# Reading a Nanobody Interface on a Staphylococcus Phage Protein

We start with a nanobody of 122 residues, seated against the helices and an adjoining loop of a phage protein from Staphylococcus.

The target, possibly one domain of that protein: MNCQTESVVRLCVRYAEQLSVFEEFTVLDILGDISVDQISDSTLYYICEKFYLLVLQNNVMGVKIIENNMETVCEVKYKKMF

The starting nanobody: QVQLVESGGGLVQAGASLRLSCAASGSLSSISIGTAGWYRQAPGKQRELVAAIIWDSDITNYADSVKGRFTISRDRAKNMVYLQMNSLKPEDTAVYYCNFLYQRGGPVLFSWGQGTQVTVSS

A model of the two together, with the target as the first chain:
Amino acid sequence: MNCQTESVVRLCVRYAEQLSVFEEFTVLDILGDISVDQISDSTLYYICEKFYLLVLQNNVMGVKIIENNMETVCEVKYKKMF
Amino acid sequence: QVQLVESGGGLVQAGASLRLSCAASGSLSSISIGTAGWYRQAPGKQRELVAAIIWDSDITNYADSVKGRFTISRDRAKNMVYLQMNSLKPEDTAVYYCNFLYQRGGPVLFSWGQGTQVTVSS
């Protein structure tokens, strides 16, 4: 865990908050859209988990979990509700 | 692997209460639990989040449809999570699944229980 990793988490949050209402996404979708694609698996899981925790804390404005029957935290689906 | 067993479901009348329990078992040494939660799935519908709790901070999250009626809690020493369901409505009828988000030095994974049926008659 380092400052660059925390900056990626913050970018994911900002990106998700600017999505169109009713848009569905995963953290992997966001990372692809912001061109973050050269990170280790451990860093990826950290980002996915941190985002999930922020959503549960209501710290990602307008974003709710819509599906969570997958095996990993990176497979959680979210939706922009407002 | 972490294995989960739900209990406490049943058939009740509208307005009644039920308390669901979820027990984690198996090899639990060296795991780090991040969250625990309850999801539900009615026939023909997607599995939806009902309640979640962040394991180390008591921060909770509830679906709007259950706020004020349901309370999630957990016992960290026993690795148990609970859902107190009050003022039950027919629309609460579903199979309820508990989950844990955890890691053991690798990927961050969900473990799911097999589900417990809750049926609320009008």

Every structure here is predicted, and every effect on binding is computed from those structures rather than measured. Numbering runs sequentially along each chain, without an antibody scheme, and residues are the binder's unless I assign them to the target.

In CDR3, Val108 and Phe110 make backbone hydrogen bonds to target Val73 and Glu71, while Leu101 and Phe110 rest against target Tyr52 and Val73. CDR1 and CDR2 cover the patch around target Leu56, and framework residues Tyr39 and Trp112 meet target Asn68. We compare each mutant with the best design so far, which I call the template.

## Ser57Glu

Bearing Ser57Glu, the binder is predicted to bind less strongly. This CDR2 serine has no lasting contact, and glutamate only grazes target Gln57. The contacts don't explain the loss, and we keep serine.

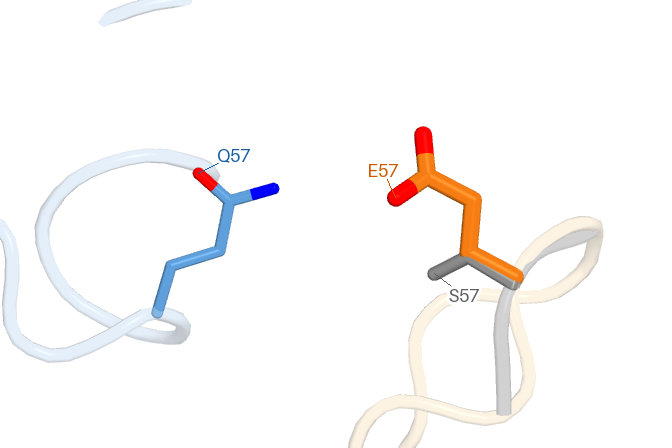
Ser57Glu beside target Gln57, with the old side chain in gray, the new one in orange and the target in blue. Each close-up shows one of several predicted models, with close polar atoms joined by dashes; the text counts only contacts that most of the models share.

## Val108Asp

Carrying Val108Asp, the binder is expected to be far weaker than the template. Valine nestles against target Tyr45, Glu49 and Val73, whereas the mutant cannot be placed reliably. Plausibly, a partly buried negative charge is costly beside that glutamate. Valine stays.

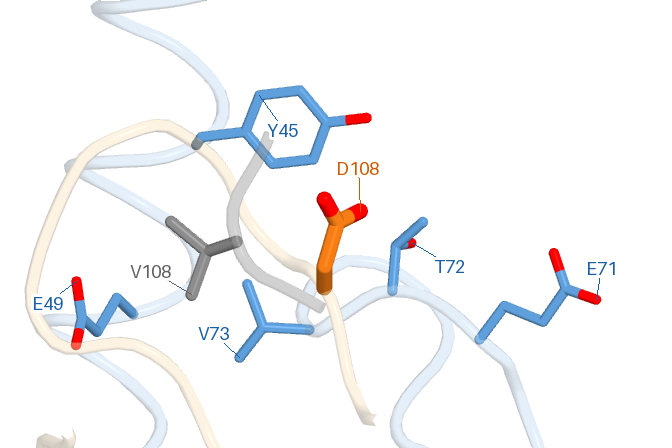
Val108Asp laid onto the template's pose, near target Tyr45, Glu49 and Val73.

## Ile54Leu/Leu109Gln/Phe110His

Modeling suggests that Ile54Leu/Leu109Gln/Phe110His greatly loosens binding. In the template, Ile54 lies against target Leu53 and Gln57, Leu109 skims the target loop, and Phe110 sits among target Tyr52, Asn68, Thr72, Val73 and Val76. The mutant has no dependable placement. I suspect the smaller, more polar histidine, but we cannot separate the three replacements, and none is kept.

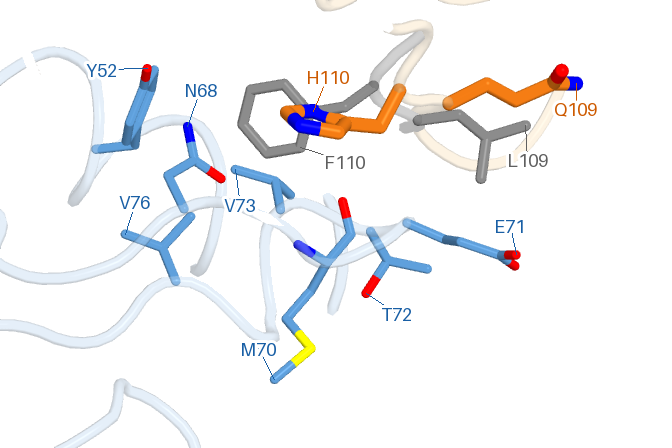
Phe110His and Leu109Gln laid onto the template's pose, near target Tyr52, Asn68, Thr72 and Val73.

## Gly34Ser/Gly106Arg

With Gly34Ser/Gly106Arg, the binder is predicted to bind more strongly. In CDR1, glycine's faint contact with target Glu49 becomes a hydrogen bond from serine, whose hydroxyl suits a carboxylate. In CDR3, arginine reaches target Ser42, where glycine has no steady partner. Either gain may account for the result, although Val108 loses its contact with target Tyr45. This mutant becomes the template.

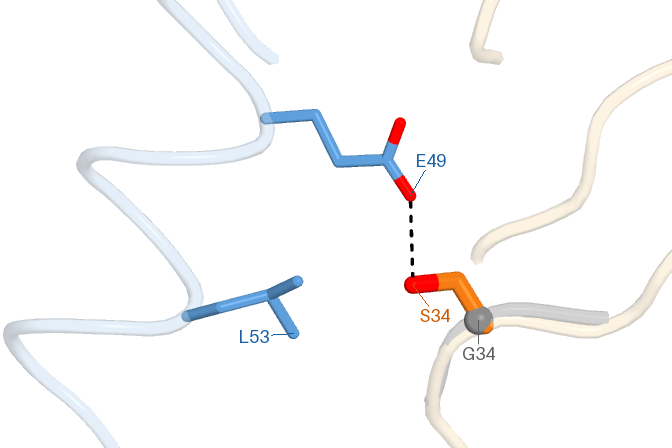
Gly34Ser with target Glu49 and Leu53.

## Phe110Tyr

Carrying Phe110Tyr, the modeled binder is probably weaker than the template. Tyrosine hydrogen-bonds to target Asn68 but gives up target Tyr52 and Val76, along with the backbone bond to target Glu71. Val108 also loses its packing against target Val73. Framework Gln46 and Arg47 gain bonds to target Glu67 and Asn68, apparently too little compensation. The extra hydroxyl seems to draw the ring from its hydrophobic seat, and we keep phenylalanine.

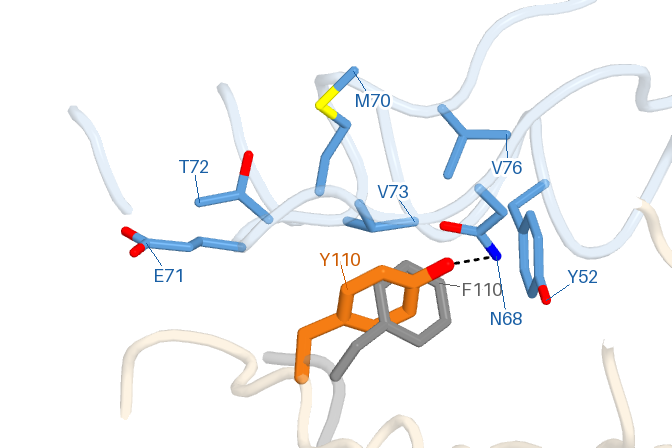
Phe110Tyr among target Tyr52, Asn68, Glu71, Val73 and Val76.

## Pro107Lys

The modeled complex suggests that Pro107Lys tightens binding. Proline only brushes target Tyr45, whereas lysine lies against it, and its CDR3 neighbor Val108 regains that contact too. A long, positively tipped side chain suits an aromatic ring, and removing proline may also let the loop settle. Lysine joins the template.

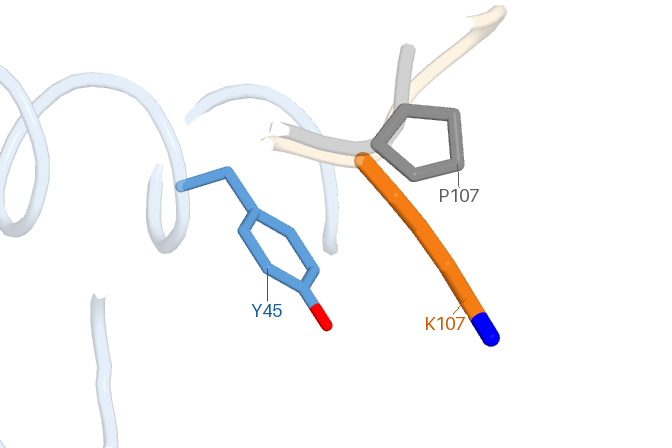
Pro107Lys beside target Tyr45.

## Leu109Lys

Bearing Leu109Lys, the binder is computed to bind less strongly. This CDR3 leucine rests on target Thr72, while lysine merely skims target Glu71 and Thr72, with no salt bridge. The branched hydrophobic side chain probably fits better, and it stays.

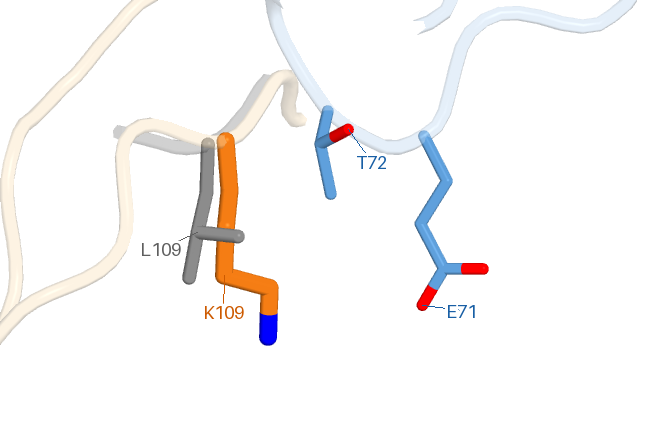
Leu109Lys with target Glu71 and Thr72.

## Ser29Asn

Carrying Ser29Asn, the binder is expected to bind about as well as the template. Neither residue at this CDR1 position keeps contact with the target, which likely explains the indifference. The template is unchanged.

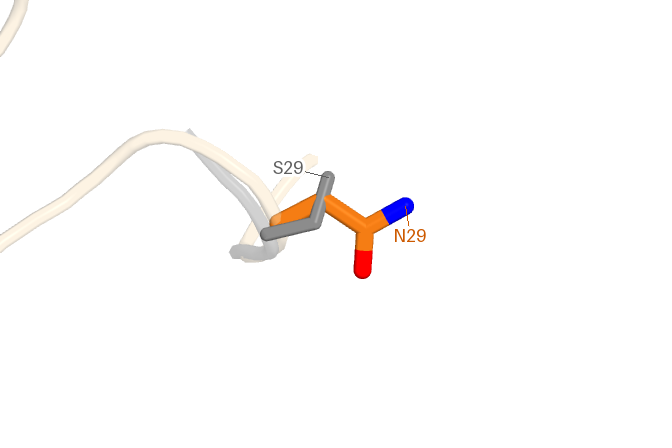
Ser29Asn, with no target residue near enough to draw.

## Gln103His/Leu109Phe

The modeled complex points to looser binding for Gln103His/Leu109Phe. Unlike the unengaged glutamine, histidine touches and hydrogen-bonds to target Glu49. But phenylalanine loses leucine's hold on target Thr72, Lys107 leaves target Tyr45, and Val108 loses both packing and its backbone bond with target Val73. Perhaps the bulky ring displaces this stretch of CDR3, though neither replacement is tested alone. We keep neither.

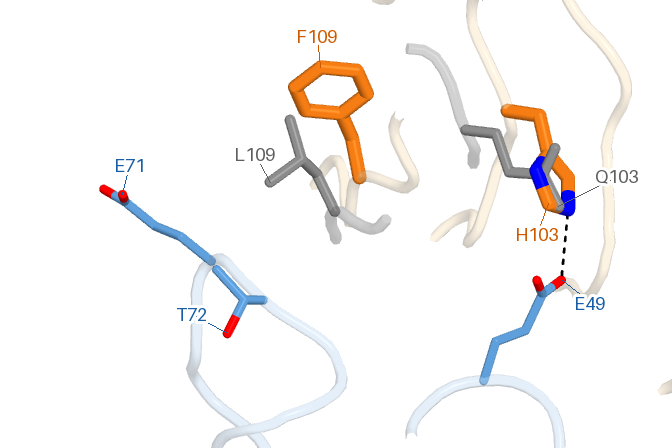
Gln103His/Leu109Phe with target Glu49, Glu71 and Thr72.

## Ile59Pro/Arg106Asp

Bearing Ile59Pro/Arg106Asp, the binder has essentially unchanged predicted strength. Proline in CDR2 retains only a trace of isoleucine's contact with target Gln57, and aspartate meets target Ser42 as arginine does. Unless the effects cancel, neither that isoleucine contact nor the charge at 106 seems important. The template stands.

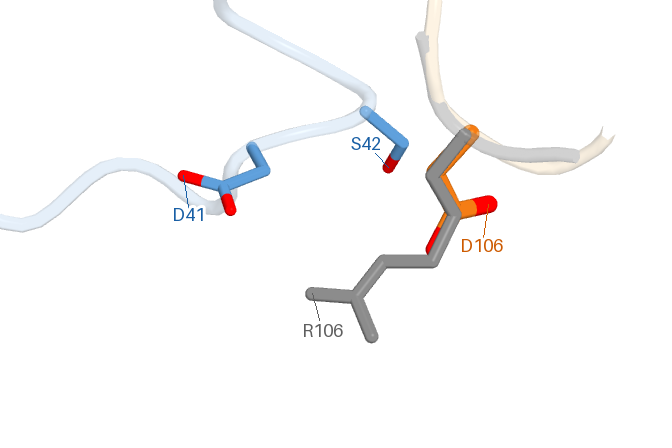
Arg106Asp beside target Asp41 and Ser42.

## Ser34Asn/Ile59Leu/Thr60Gln

Carrying Ser34Asn/Ile59Leu/Thr60Gln, the binder is predicted to be much weaker. Asparagine preserves the hydrogen bond to target Glu49, and leucine the contact with target Gln57. Target Leu56, however, loses Thr35's packing and Thr60's light touch. The larger residue at 34 might shift its neighbor, but these modest changes don't fully explain so large a drop. We discard all three.

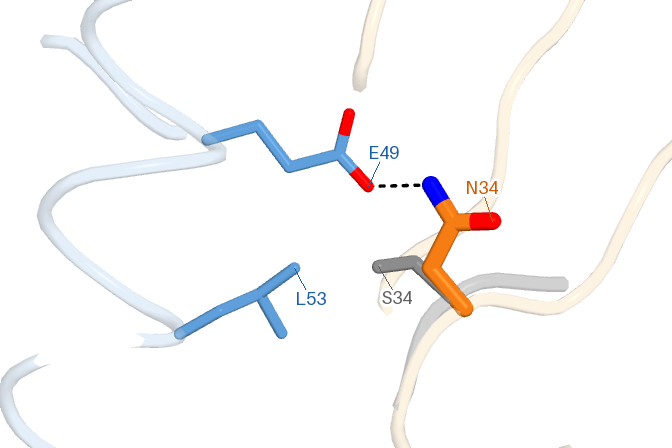
Ser34Asn with target Glu49 and Leu53.

## Thr60Lys/Gln103Arg/Arg106Gln

The modeled complex suggests that Thr60Lys/Gln103Arg/Arg106Gln tightens binding. Arg103 lies against target Glu49 and forms a salt bridge, where glutamine has no stable contact. Gln106 still meets target Ser42, and Lys60 gives up threonine's faint contact with target Leu56. Elsewhere, Ile54 gains that target leucine, while Tyr39 loses a hydrogen bond to target Tyr52. The charge pairing is an attractive explanation, but nothing isolates it. All three enter the template.

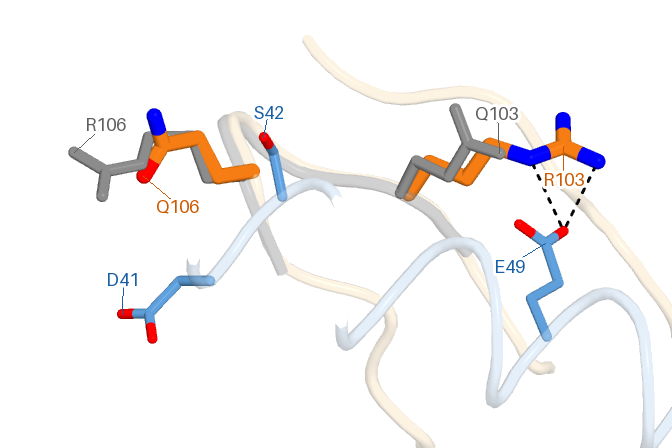
Arg106Gln and Gln103Arg with target Asp41, Ser42 and Glu49.

## Leu101Phe

Bearing Leu101Phe, the binder is predicted to bind far less strongly. Phenylalanine keeps leucine's contacts with target Tyr52 and Val73 and adds target Val76, while framework Leu49 reaches target Ile65. Yet Phe110 loses target Tyr52, and Arg103 loses its packing against target Glu49. The larger ring probably crowds its CDR3 neighbors, so added contacts can come at a price. Leucine stays.

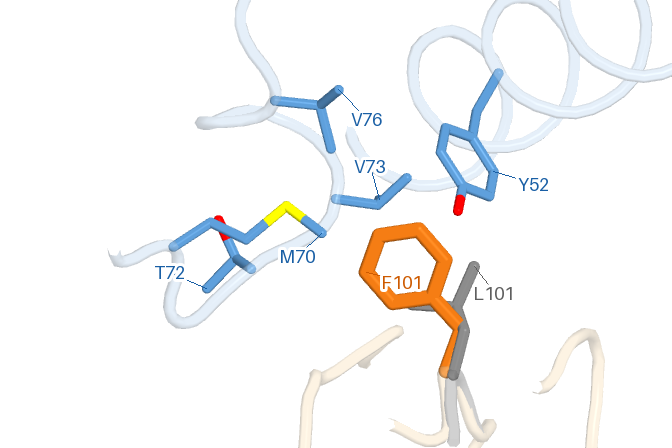
Leu101Phe among target Tyr52, Val73 and Val76.

## Asn61His

Carrying Asn61His, the modeled binder is probably no different in strength. Histidine preserves this CDR2 position's packing against target Leu56 and the hydrogen bond to its backbone. The bond to target Asn58 disappears, as does Ile54's contact with target Leu56, apparently at little cost. We retain asparagine.

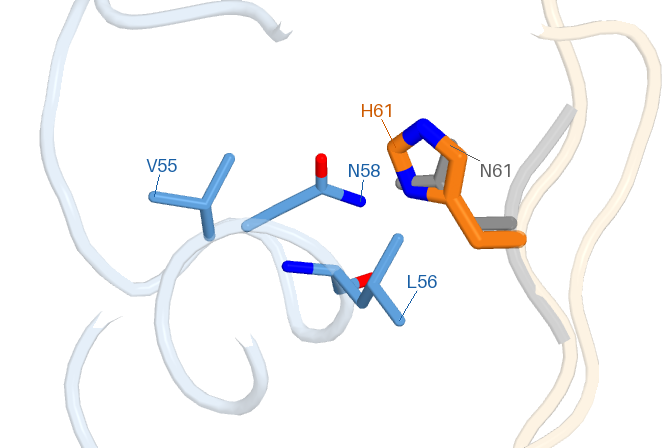
Asn61His with target Val55, Leu56 and Asn58.

## Gln106Asp

Modeling suggests that Gln106Asp leaves binding about the same. Both residues sit against target Ser42, as arginine does in earlier templates, so this contact seems indifferent to charge. Glutamine remains.

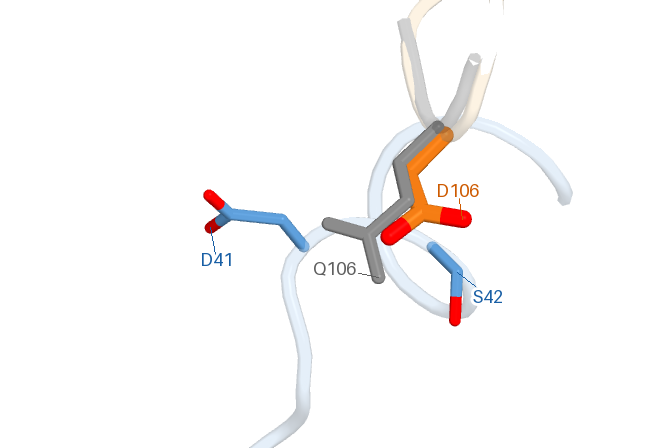
Gln106Asp beside target Asp41 and Ser42.

## Ser34Asn/Ile54Thr/Leu101Gly

With Ser34Asn/Ile54Thr/Leu101Gly, predicted binding is far weaker. Asparagine still bonds to target Glu49, but where isoleucine covers target Leu53, Leu56 and Gln57, threonine scarcely reaches the first. Glycine abandons target Tyr52 and Val73, while Thr35 and Arg103 lose packing against target Leu56 and Glu49, respectively. Lost hydrophobic surface is a likely cause, though we cannot apportion blame. None is kept.

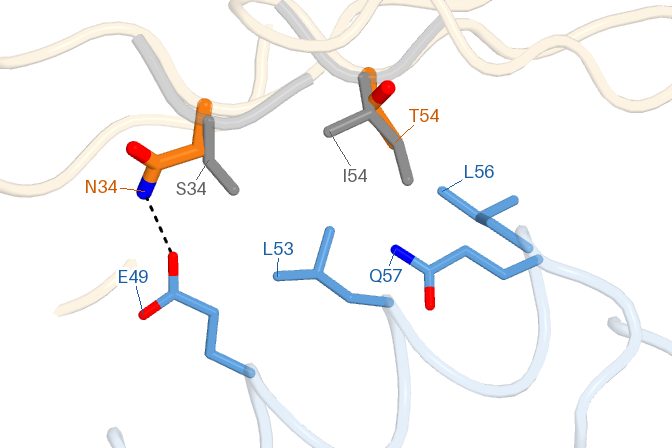
Ile54Thr and Ser34Asn with target Glu49, Leu53, Leu56 and Gln57.

## Gly34Ser/Thr60Lys/Gln103Arg/Gly106Gln/Pro107Lys

These five replacements make up the best design overall. It is predicted to bind far more strongly than the start, and its interface is modeled with confidence.

Its sequence: QVQLVESGGGLVQAGASLRLSCAASGSLSSISISTAGWYRQAPGKQRELVAAIIWDSDIKNYADSVKGRFTISRDRAKNMVYLQMNSLKPEDTAVYYCNFLYRRGQKVLFSWGQGTQVTVSS

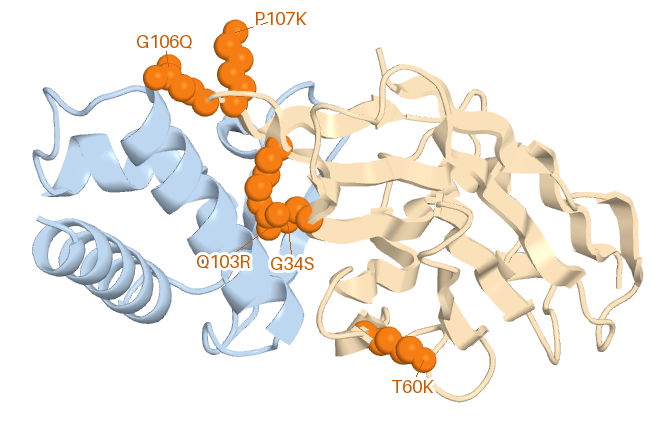
The whole final complex, with the target pale blue, the binder pale orange and side chains that differ from the start as orange spheres.

So what does this target want? The predictions favor a closely fitted hydrophobic CDR3: Leu101 and Phe110 against target Tyr52 and Val73, Val108 and Leu109 alongside, and intact backbone bonds to target Glu71 and Val73. Thr35 and Ile54 cover the patch around target Leu56, while aromatic Tyr39 and Trp112 hold the loop at target Asn68.

Around that core, they favor lysine at 107 against target Tyr45. Small, hydrogen-bonding Ser34 and positive Arg103 appear to suit target Glu49, although each arrives with other replacements. Positions 29, 61 and 106 tolerate the polar alternatives tried.

The predictions argue against glutamate at 57, charge at 108 or 109, a more polar ring at 110 and extra bulk at 101. They also disfavor the combinations that put asparagine at 34 or strip hydrophobic side chains from 54 and 101. Above all, they favor new contacts at the rim that leave the core's fit undisturbed.